Researcher: The target is a Bacillales protein containing a regulator of ribonuclease activity B domain. Its site spans strands, neighbouring loops and a stretch of helix. Our binder is a nanobody, and numbering is sequential along each chain, with no antibody scheme.

Target sequence: MNLFSRKFPNDEDGQVLKMLYKQGVDFKELQNVDFFVAVPDKNSGESLLITLKNKDFNCELVQDDETKEWTCYCFVRMLLNHQDIIDVQKQLDELSKPYGGYSDGWGVMVD

Starting nanobody: QVQLVESGGGMVQPGGSLRLSCAASGFIFSLYWMSWVRRAPGKGPEWVSTISHNSRITSYADSVKGRFTISRDNAKNTLYLQMNSLKPEDTALYYCATTNGLSKDNFGHWGQGTQVTVSS

Modelled complex:
Amino acid sequence: MNLFSRKFPNDEDGQVLKMLYKQGVDFKELQNVDFFVAVPDKNSGESLLITLKNKDFNCELVQDDETKEWTCYCFVRMLLNHQDIIDVQKQLDELSKPYGGYSDGWGVMVD
Amino acid sequence: QVQLVESGGGMVQPGGSLRLSCAASGFIFSLYWMSWVRRAPGKGPEWVSTISHNSRITSYADSVKGRFTISRDNAKNTLYLQMNSLKPEDTALYYCATTNGLSKDNFGHWGQGTQVTVSS
């Protein structure tokens, strides 16, 4: 039995976390986690940014140079915990709904 | 160990096209933002283009907009740069790099680069 093996949920987020763990990412240290929120247009994105700032999210509104689609992308310094990643995605999804937006994934930047 | 290996460079006449590739290994490519950066002779690094981990955000330097296209294939752990309508000013050593979001000056791991030379 490997005392240091971690057990991860079988959903998509859990599989990503399992792969990060196997790559040697330090789950005991805060990581730079990016969350993405799709929005239908610039005005919706600007309104969402205000809402997100009021909830202490650090986000920017960007337009994809090719598709011209709009995204609020948010930086969170956090531990890589499965429930916390789900909770942040749910919160972003809920906050974006009044503006026609939805949570559109996450990533990690490894130093 | 992290590896980034660029390829696809070469010599081409003005107006020509090249497609650069960057093969990634040793990390979960699909979770990283990636960039192309170039160094012209005698100059420091110049950011060219960035793509988010899920390709939802792409961004380009003004000097290459409309001519260059960044893309990625997460299933193949490969980053691409399609370069069309090449100009002598595009002559440089091109690197792929991991990036810190949309930062144009904070890059993590770098490849060895692939040379692009545009001359008549």
């Amino acid at each position: 039995m490997n005392l240091f093996s971690r057990k991860f949920p079988n959903d998509e987020d859990g599989q990503v976390l399992k792969m990060l763990y196997k790559q040697g990412v330090d789950f005991k240290e805060l990581q730079n986690v990016d969350f993405f929120v799709a929005v239908p247009d610039k005005n919706s994105g600007e309104s969402l940014l205000i809402t997100l700032k009021n909830k202490d999210f650090n986000c920017e509104l960007v337009q994809d140079d090719e598709t011209k689609e709009w995204t609020c992308y948010c930086f969170v310094r956090m531990l890589l915990n499965h429930q916390d990643i789900i909770d942040v995605q749910k919160q972003l999804d809920e906050l974006s709904k009044p503006y026609g937006g939805y949570s559109d994934g996450w990533g990690v930047m490894v130093d | 160990q992290v590896q980034l290996v660029e390829s696809g460079g070469g010599m081409v006449q003005p107006g020509g096209s090249l497609r650069l590739s960057c093969a990634a290994s040793g990390f979960i490519f699909s979770l990283y933002w990636m960039s192309w950066v170039r160094r012209a002779p005698g100059k420091g690094p110049e950011w060219v283009s960035t793509i988010s981990h899920n390709s939802r955000i792409t961004s380009y330097a003004d000097s290459v907009k409309g001519r260059f296209t960044i893309s990625r294939d997460n299933a193949k752990n490969t980053l691409y740069l399609q370069m069309n309508s090449l100009k002598p000013e595009d002559t440089a050593l091109y690197y792929c790099a991991t990036t810190n979001g949309l930062s144009k000056d904070n890059f993590g791991h770098w490849g060895q680069g692939t040379q692009v030379t545009v001359s008549s």

Modeller: All structures and binding outcomes here are computational estimates, and none has been measured. Each round is compared with the parent sequence, meaning the best design so far.

Researcher: Does I57P, in the binder's CDR2, affect binding?

Modeller: It seems to: predicted binding weakens greatly. Ile57 rests against the target's Phe36, Val62 and Tyr73, whereas the variant has no reliable pose. Proline probably covers this hydrophobic patch less well and may distort the backbone.

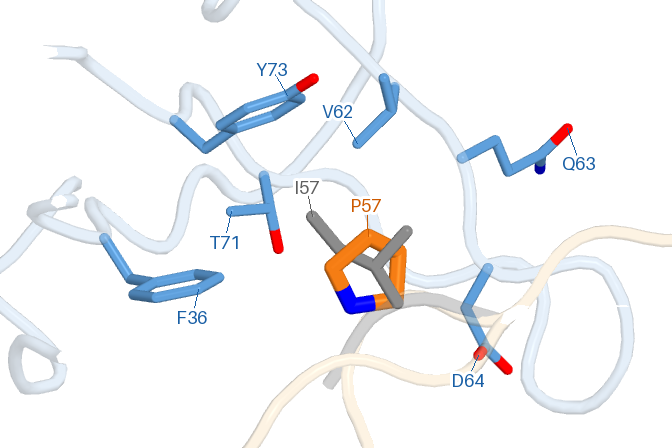
I57P overlaid on the parent's pose, with the old side chain gray, the new one orange, and target residues including Phe36, Val62 and Tyr73 blue. In every panel, a dashed line is a polar contact in that particular model; some don't hold up in repeat predictions, and the text doesn't count them.

Researcher: Is Y32I, in CDR1, worse at binding than the parent sequence?

Modeller: No, it is predicted to be about equivalent. Both side chains touch the target's Val110, so that contact seems not to need a ring. The parent keeps Tyr32.

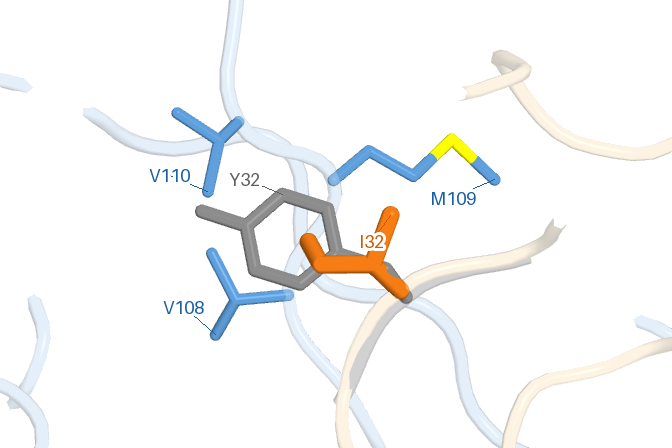
Y32I beside target Val108, Met109 and Val110.

Researcher: Does S59Y, in CDR2, give the target a stronger partner?

Modeller: No, a far weaker one in the prediction. Ser59 only grazes the target's Asp65, and the variant cannot be placed with confidence. There may be too little room for a ring.

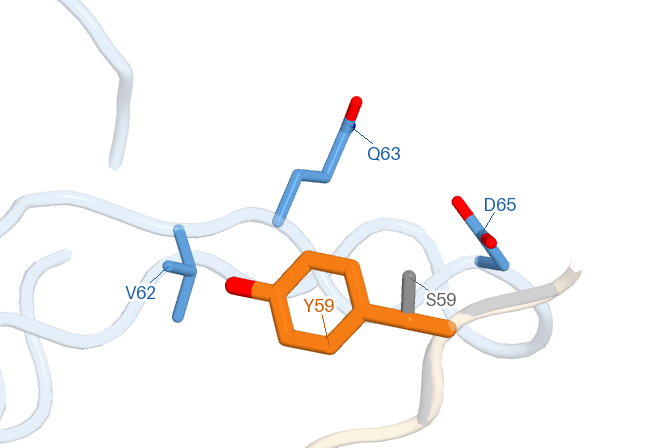
S59Y overlaid on the parent's pose, with target Val62, Gln63 and Asp65.

Researcher: How do R56T in CDR2 and N100I in CDR3 together alter binding?

Modeller: They sharply erode predicted binding, leaving no dependable pose. Arg56 forms a salt bridge with the target's Asp104, while Asn100 only brushes its Met109. Losing the charge is a plausible cause, though neither change is isolated.

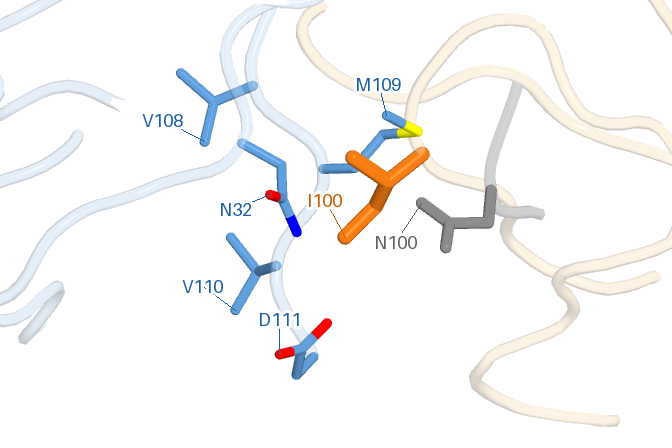
N100I overlaid on the parent's pose, with target Val108, Met109, Val110 and Asp111.

Researcher: With W33I in CDR1 plus I57Q, does the binder become less sticky?

Modeller: Yes, much less sticky as modelled, and its placement is uncertain. In the parent, Trp33 and Ile57 both lean on the target's Tyr73. Shrinking one and making the other polar probably strips away hydrophobic contact, but their shares are unknown.

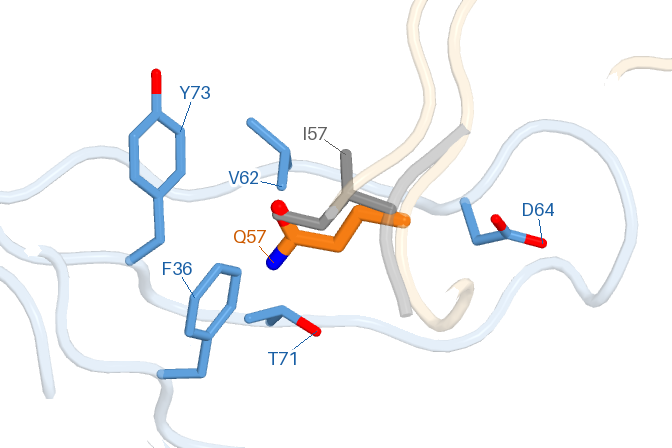
I57Q overlaid on the parent's pose, with target Phe36, Val62 and Tyr73.

Researcher: What's the likely effect of N54R in CDR2 with N100Q?

Modeller: Likely a loss in predicted binding. Asn54 and Asn100 scarcely reach the target's Phe36 and Met109, respectively, and the variant has no trustworthy pose. The contacts don't explain this result.

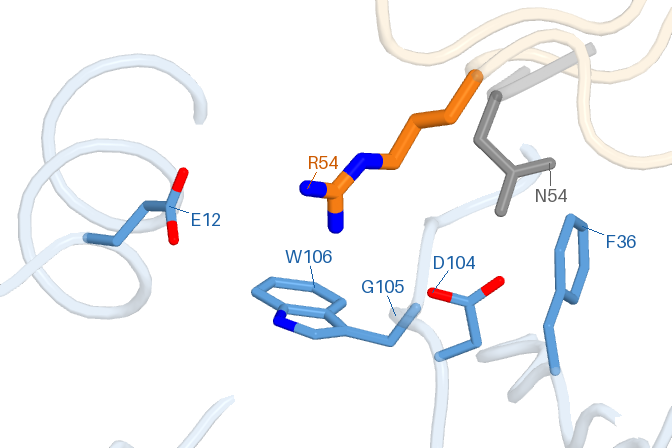
N54R with target Phe36, Asp104 and Trp106.

Researcher: Tell me whether R56Y affects binding.

Modeller: It seems to: computed binding falls steeply, and no clear pose emerges. Tyrosine offers bulk but no positive charge, which suggests that Arg56 matters for its salt bridge to the target's Asp104.

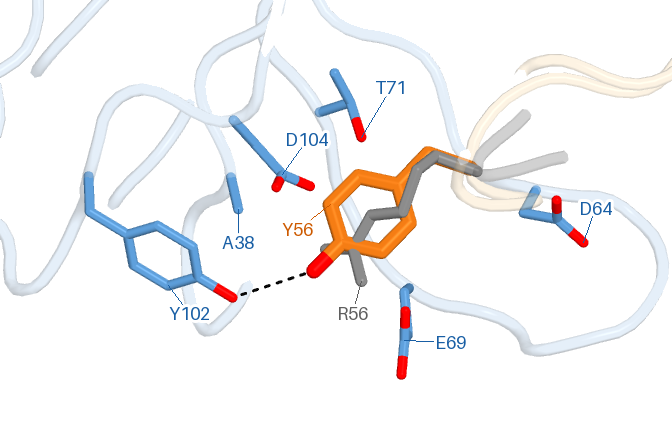
R56Y with target Ala38, Tyr102 and Asp104.

Researcher: Is Y32F a poorer binder than the parent sequence?

Modeller: No, the prediction is about level. Phenylalanine retains the contact with the target's Val110, so the hydroxyl looks dispensable. The change is not carried forward.

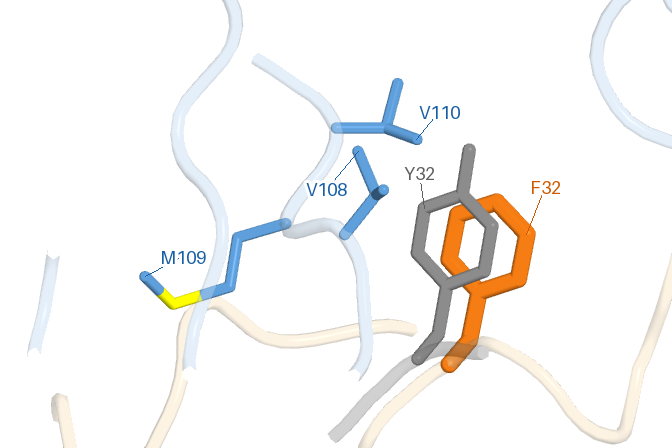
Y32F beside target Val108, Met109 and Val110.

Researcher: Does R56V, together with T99V in CDR3, make a stronger partner?

Modeller: No, a much weaker one is predicted, with no settled pose. Thr99 has no steady target contact, while valine cannot replace Arg56's salt bridge to the target's Asp104. That loss fits the R56Y result, though T99V may contribute.

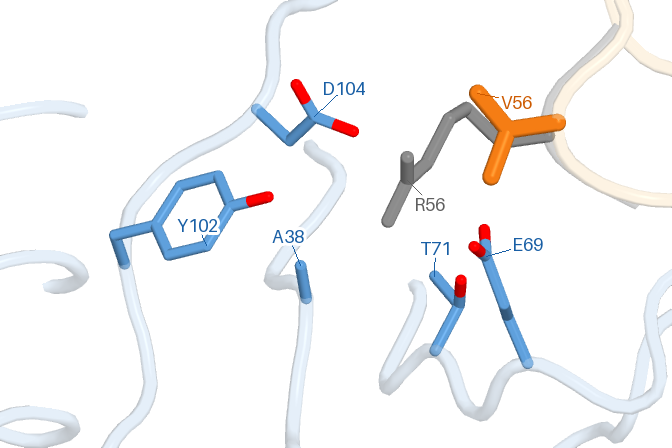
R56V overlaid on the parent's pose, with target Ala38, Tyr102 and Asp104.

Researcher: Briefly, what do I28W in CDR1 and R56H do to binding?

Modeller: They erode it in the prediction, and the pose becomes doubtful. Ile28 lies against Gln23 on the target's helix, where tryptophan may be too bulky. Histidine, shorter than arginine and mostly neutral, is unlikely to keep the bridge to the target's Asp104. Either could be responsible.

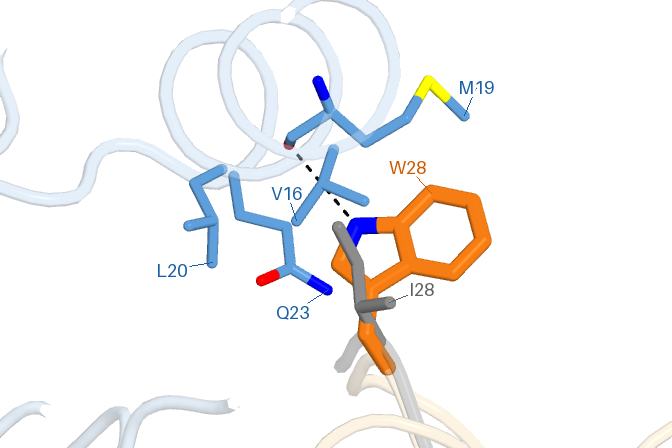
I28W with target Met19, Leu20 and Gln23.

Researcher: Does L31S, in CDR1, make the binder less sticky?

Modeller: Yes, far less sticky by the computed estimate. Leu31 nestles against Leu20 on the target's helix, and the serine variant finds no convincing pose. A small polar side chain probably leaves that hydrophobic surface uncovered.

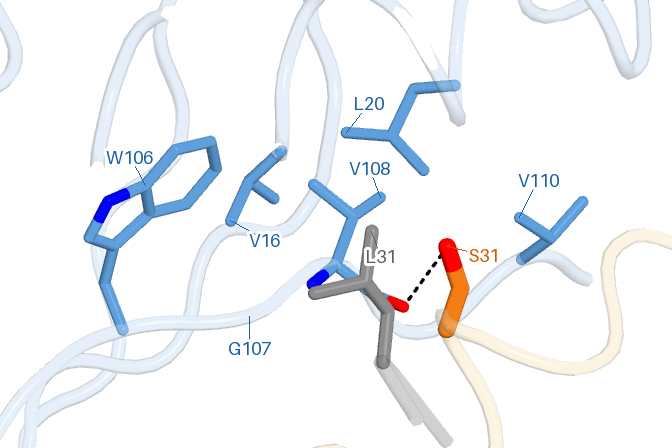
L31S with target Val16, Leu20 and Trp106.

Researcher: What should we expect from S52R with S59Y, both in CDR2?

Modeller: A large predicted loss, with no reliable placement. Ser52 just skims the target's Phe36, as Ser59 does its Asp65. Crowding is possible, but S59Y alone is already very costly, so this says little about S52R.

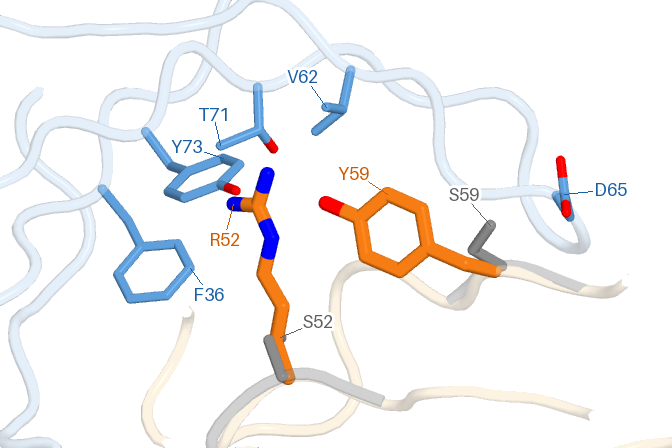
S52R and S59Y overlaid on the parent's pose, with target Phe36, Asp65 and Tyr73.

Researcher: Does G26S, in CDR1, affect binding?

Modeller: It doesn't appear to in the prediction. Neither glycine nor serine makes lasting contact with the target, which probably explains the tolerance. Gly26 stays.

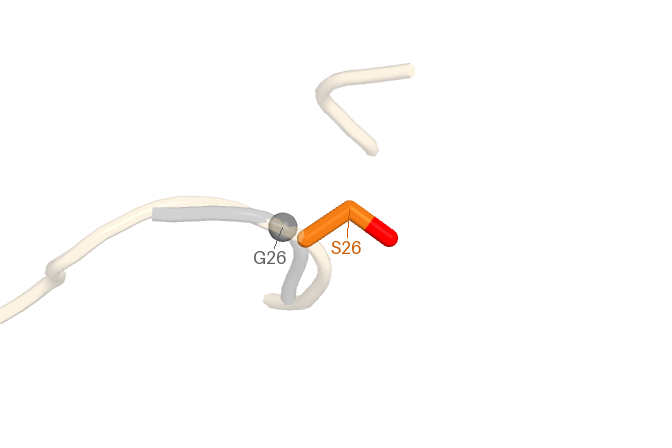
G26S with the parent overlaid on the new pose and no target residue near enough to draw.

Researcher: Is H53I, in CDR2, worse than the parent sequence?

Modeller: Yes, modelled binding is worse. His53 sits against the target's Phe36 and Gly107, while the variant's position is unresolved. A branched, purely hydrophobic side chain may suit this spot poorly in shape or polarity.

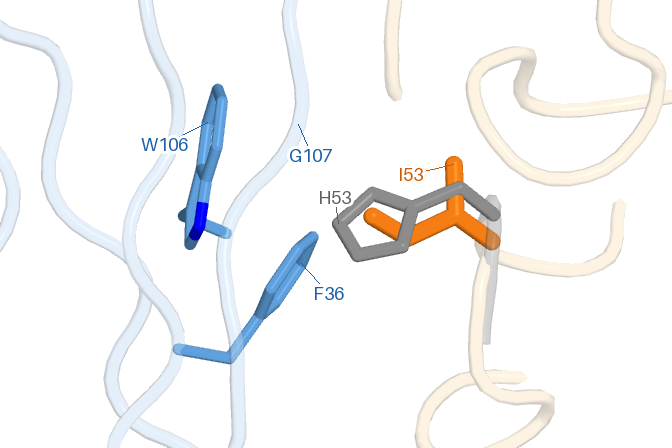
H53I with target Phe36, Trp106 and Gly107.

Researcher: Do Y32I and I57K give the target a stronger partner?

Modeller: No, a weaker one is expected, without a secure pose. Y32I alone keeps its contact with the target's Val110 and makes little difference, so I57K is the likelier cause. It would bring a charge to the target's hydrophobic Phe36, Val62 and Tyr73 patch.

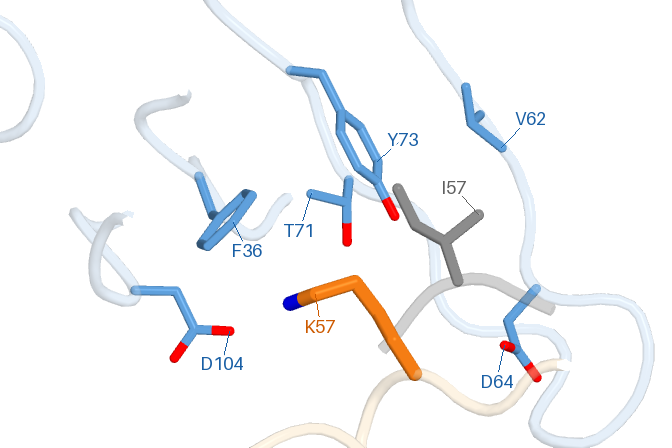
I57K with target Phe36, Val62 and Tyr73.

Researcher: How does binding respond to R56V with I57V?

Modeller: It erodes severely in the prediction, and no firm pose remains. The pair removes the charge facing the target's Asp104 and shortens the side chain on its hydrophobic patch. Other Arg56 replacements also fare badly, so the cost of I57V itself is unknown.

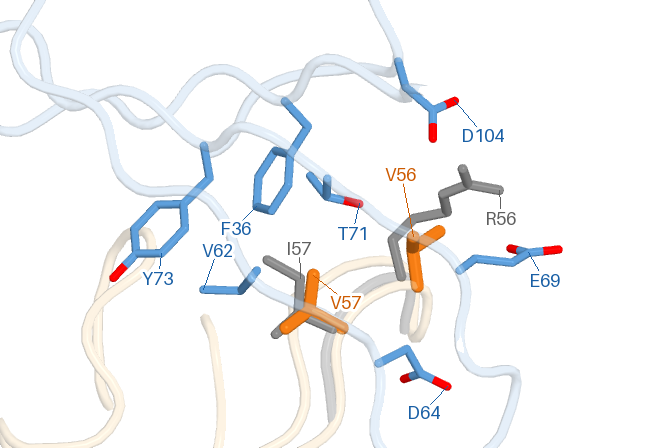
R56V and I57V overlaid on the parent's pose, with target Phe36, Val62, Tyr73 and Asp104.

Researcher: With S55V, in CDR2, does the binder become less sticky?

Modeller: No, it is predicted to become much stickier, and this becomes the parent sequence. Valine, like serine, hardly touches the target's Asp64, though the binder's Thr58 gains packing against the target's Glu66. Valine's branching may steady the loop, but the direct contacts don't explain so large a gain.

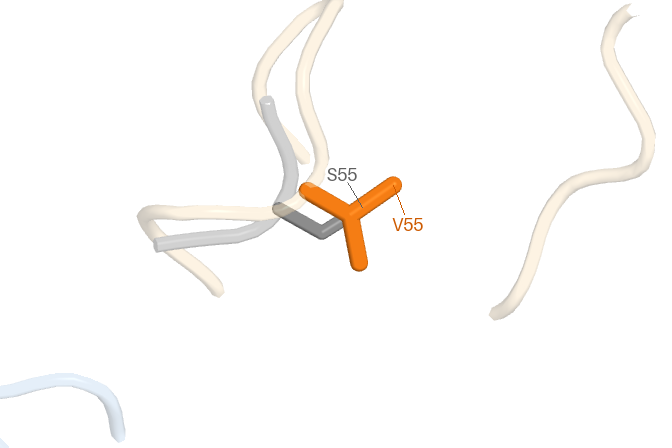
S55V, with no target residue near enough to draw.

Researcher: What's the likely effect of R56Y with G108R, in CDR3?

Modeller: Likely a large loss in computed binding, with no dependable pose. In the new parent, Arg56 lies against the target's Phe36 and bridges to its Asp104, while the binder's Gly108 makes no stable contact. R56Y could account for the loss, given its earlier result. The S55V parent stays.

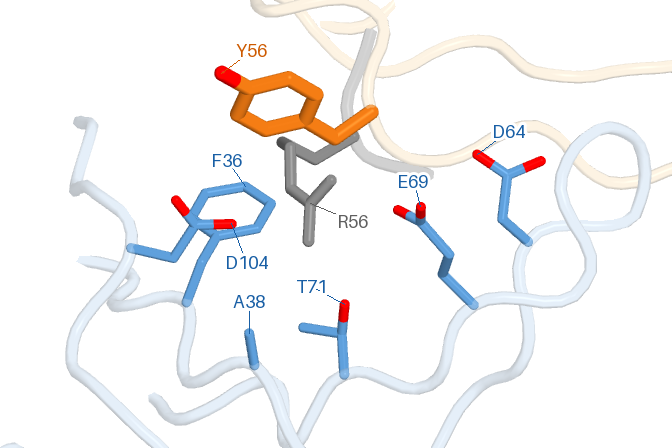
R56Y overlaid on the parent's pose, with target Phe36, Ala38 and Asp104.

Researcher: Do H53R and T58R, both in CDR2, make a stronger partner than the parent sequence?

Modeller: Yes, a far stronger one is predicted, and both changes are kept. Where His53 touches the target's Phe36, Arg53 forms a salt bridge with its Asp34, rests on its Gly107 and hydrogen bonds to its Val108 backbone.

Thr58 hydrogen bonds to the target's acidic loop at Asp64, Asp65 and Glu66. Arg58 keeps the backbone pairing with Asp65 and the packing against Glu66, but loses the hydrogen bond to the Glu66 backbone. It also lies along Asp64, making a salt bridge and a hydrogen bond from its own backbone. Meanwhile, the binder's Ile57 loses contact with the target's Tyr73. Matching the target's negative charges plausibly outweighs those losses, though neither arginine can be credited alone.

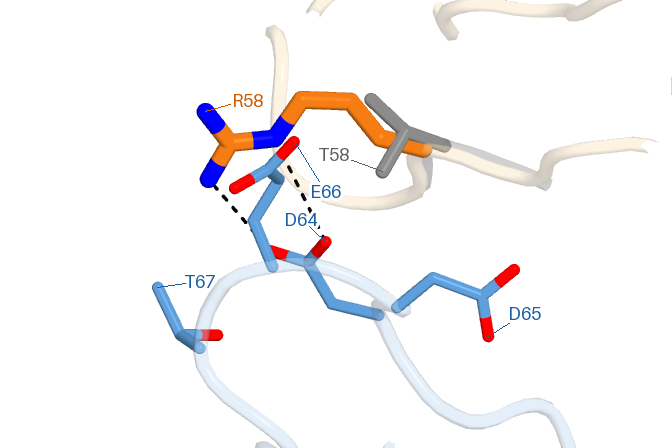
T58R with target Asp64, Asp65, Glu66 and Thr67.

Researcher: Which design comes out best overall?

Modeller: The one carrying H53R, S55V and T58R. It is predicted to bind far better than the start, with a confidently modelled interface.

Final sequence: QVQLVESGGGMVQPGGSLRLSCAASGFIFSLYWMSWVRRAPGKGPEWVSTISRNVRIRSYADSVKGRFTISRDNAKNTLYLQMNSLKPEDTALYYCATTNGLSKDNFGHWGQGTQVTVSS

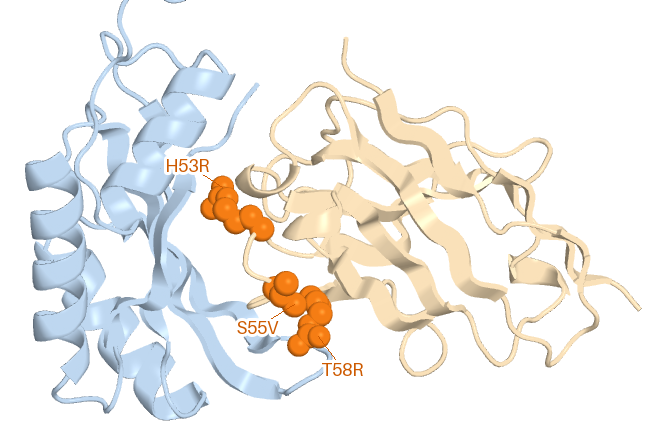
The whole final complex, with the target pale blue, the binder pale orange and side chains that differ from the start as orange spheres.

Researcher: So what does this target want from a binder?

Modeller: The predictions favor positive charges around a hydrophobic centre, mostly supplied by CDR2. The binder's Arg53, Arg56 and Arg58 pair with the target's Asp34, Asp104 and Asp64, respectively. From the binder's framework, Tyr60 hydrogen bonds to the acidic loop and Lys65 bridges to the target's Asp65.

Hydrophobic Trp33, Ile57 and Leu102 on the binder together cover the target's Phe36, Val62 and Tyr73, while the binder's aliphatic Ile28 and Leu31 meet the helix. Valine is favored over serine at binder position 55, and position 32 accepts tyrosine, phenylalanine or isoleucine.

On the binder, the predictions argue against replacing Arg56, and against serine at 31, isoleucine at 53, tyrosine at 59, and proline or probably lysine at 57.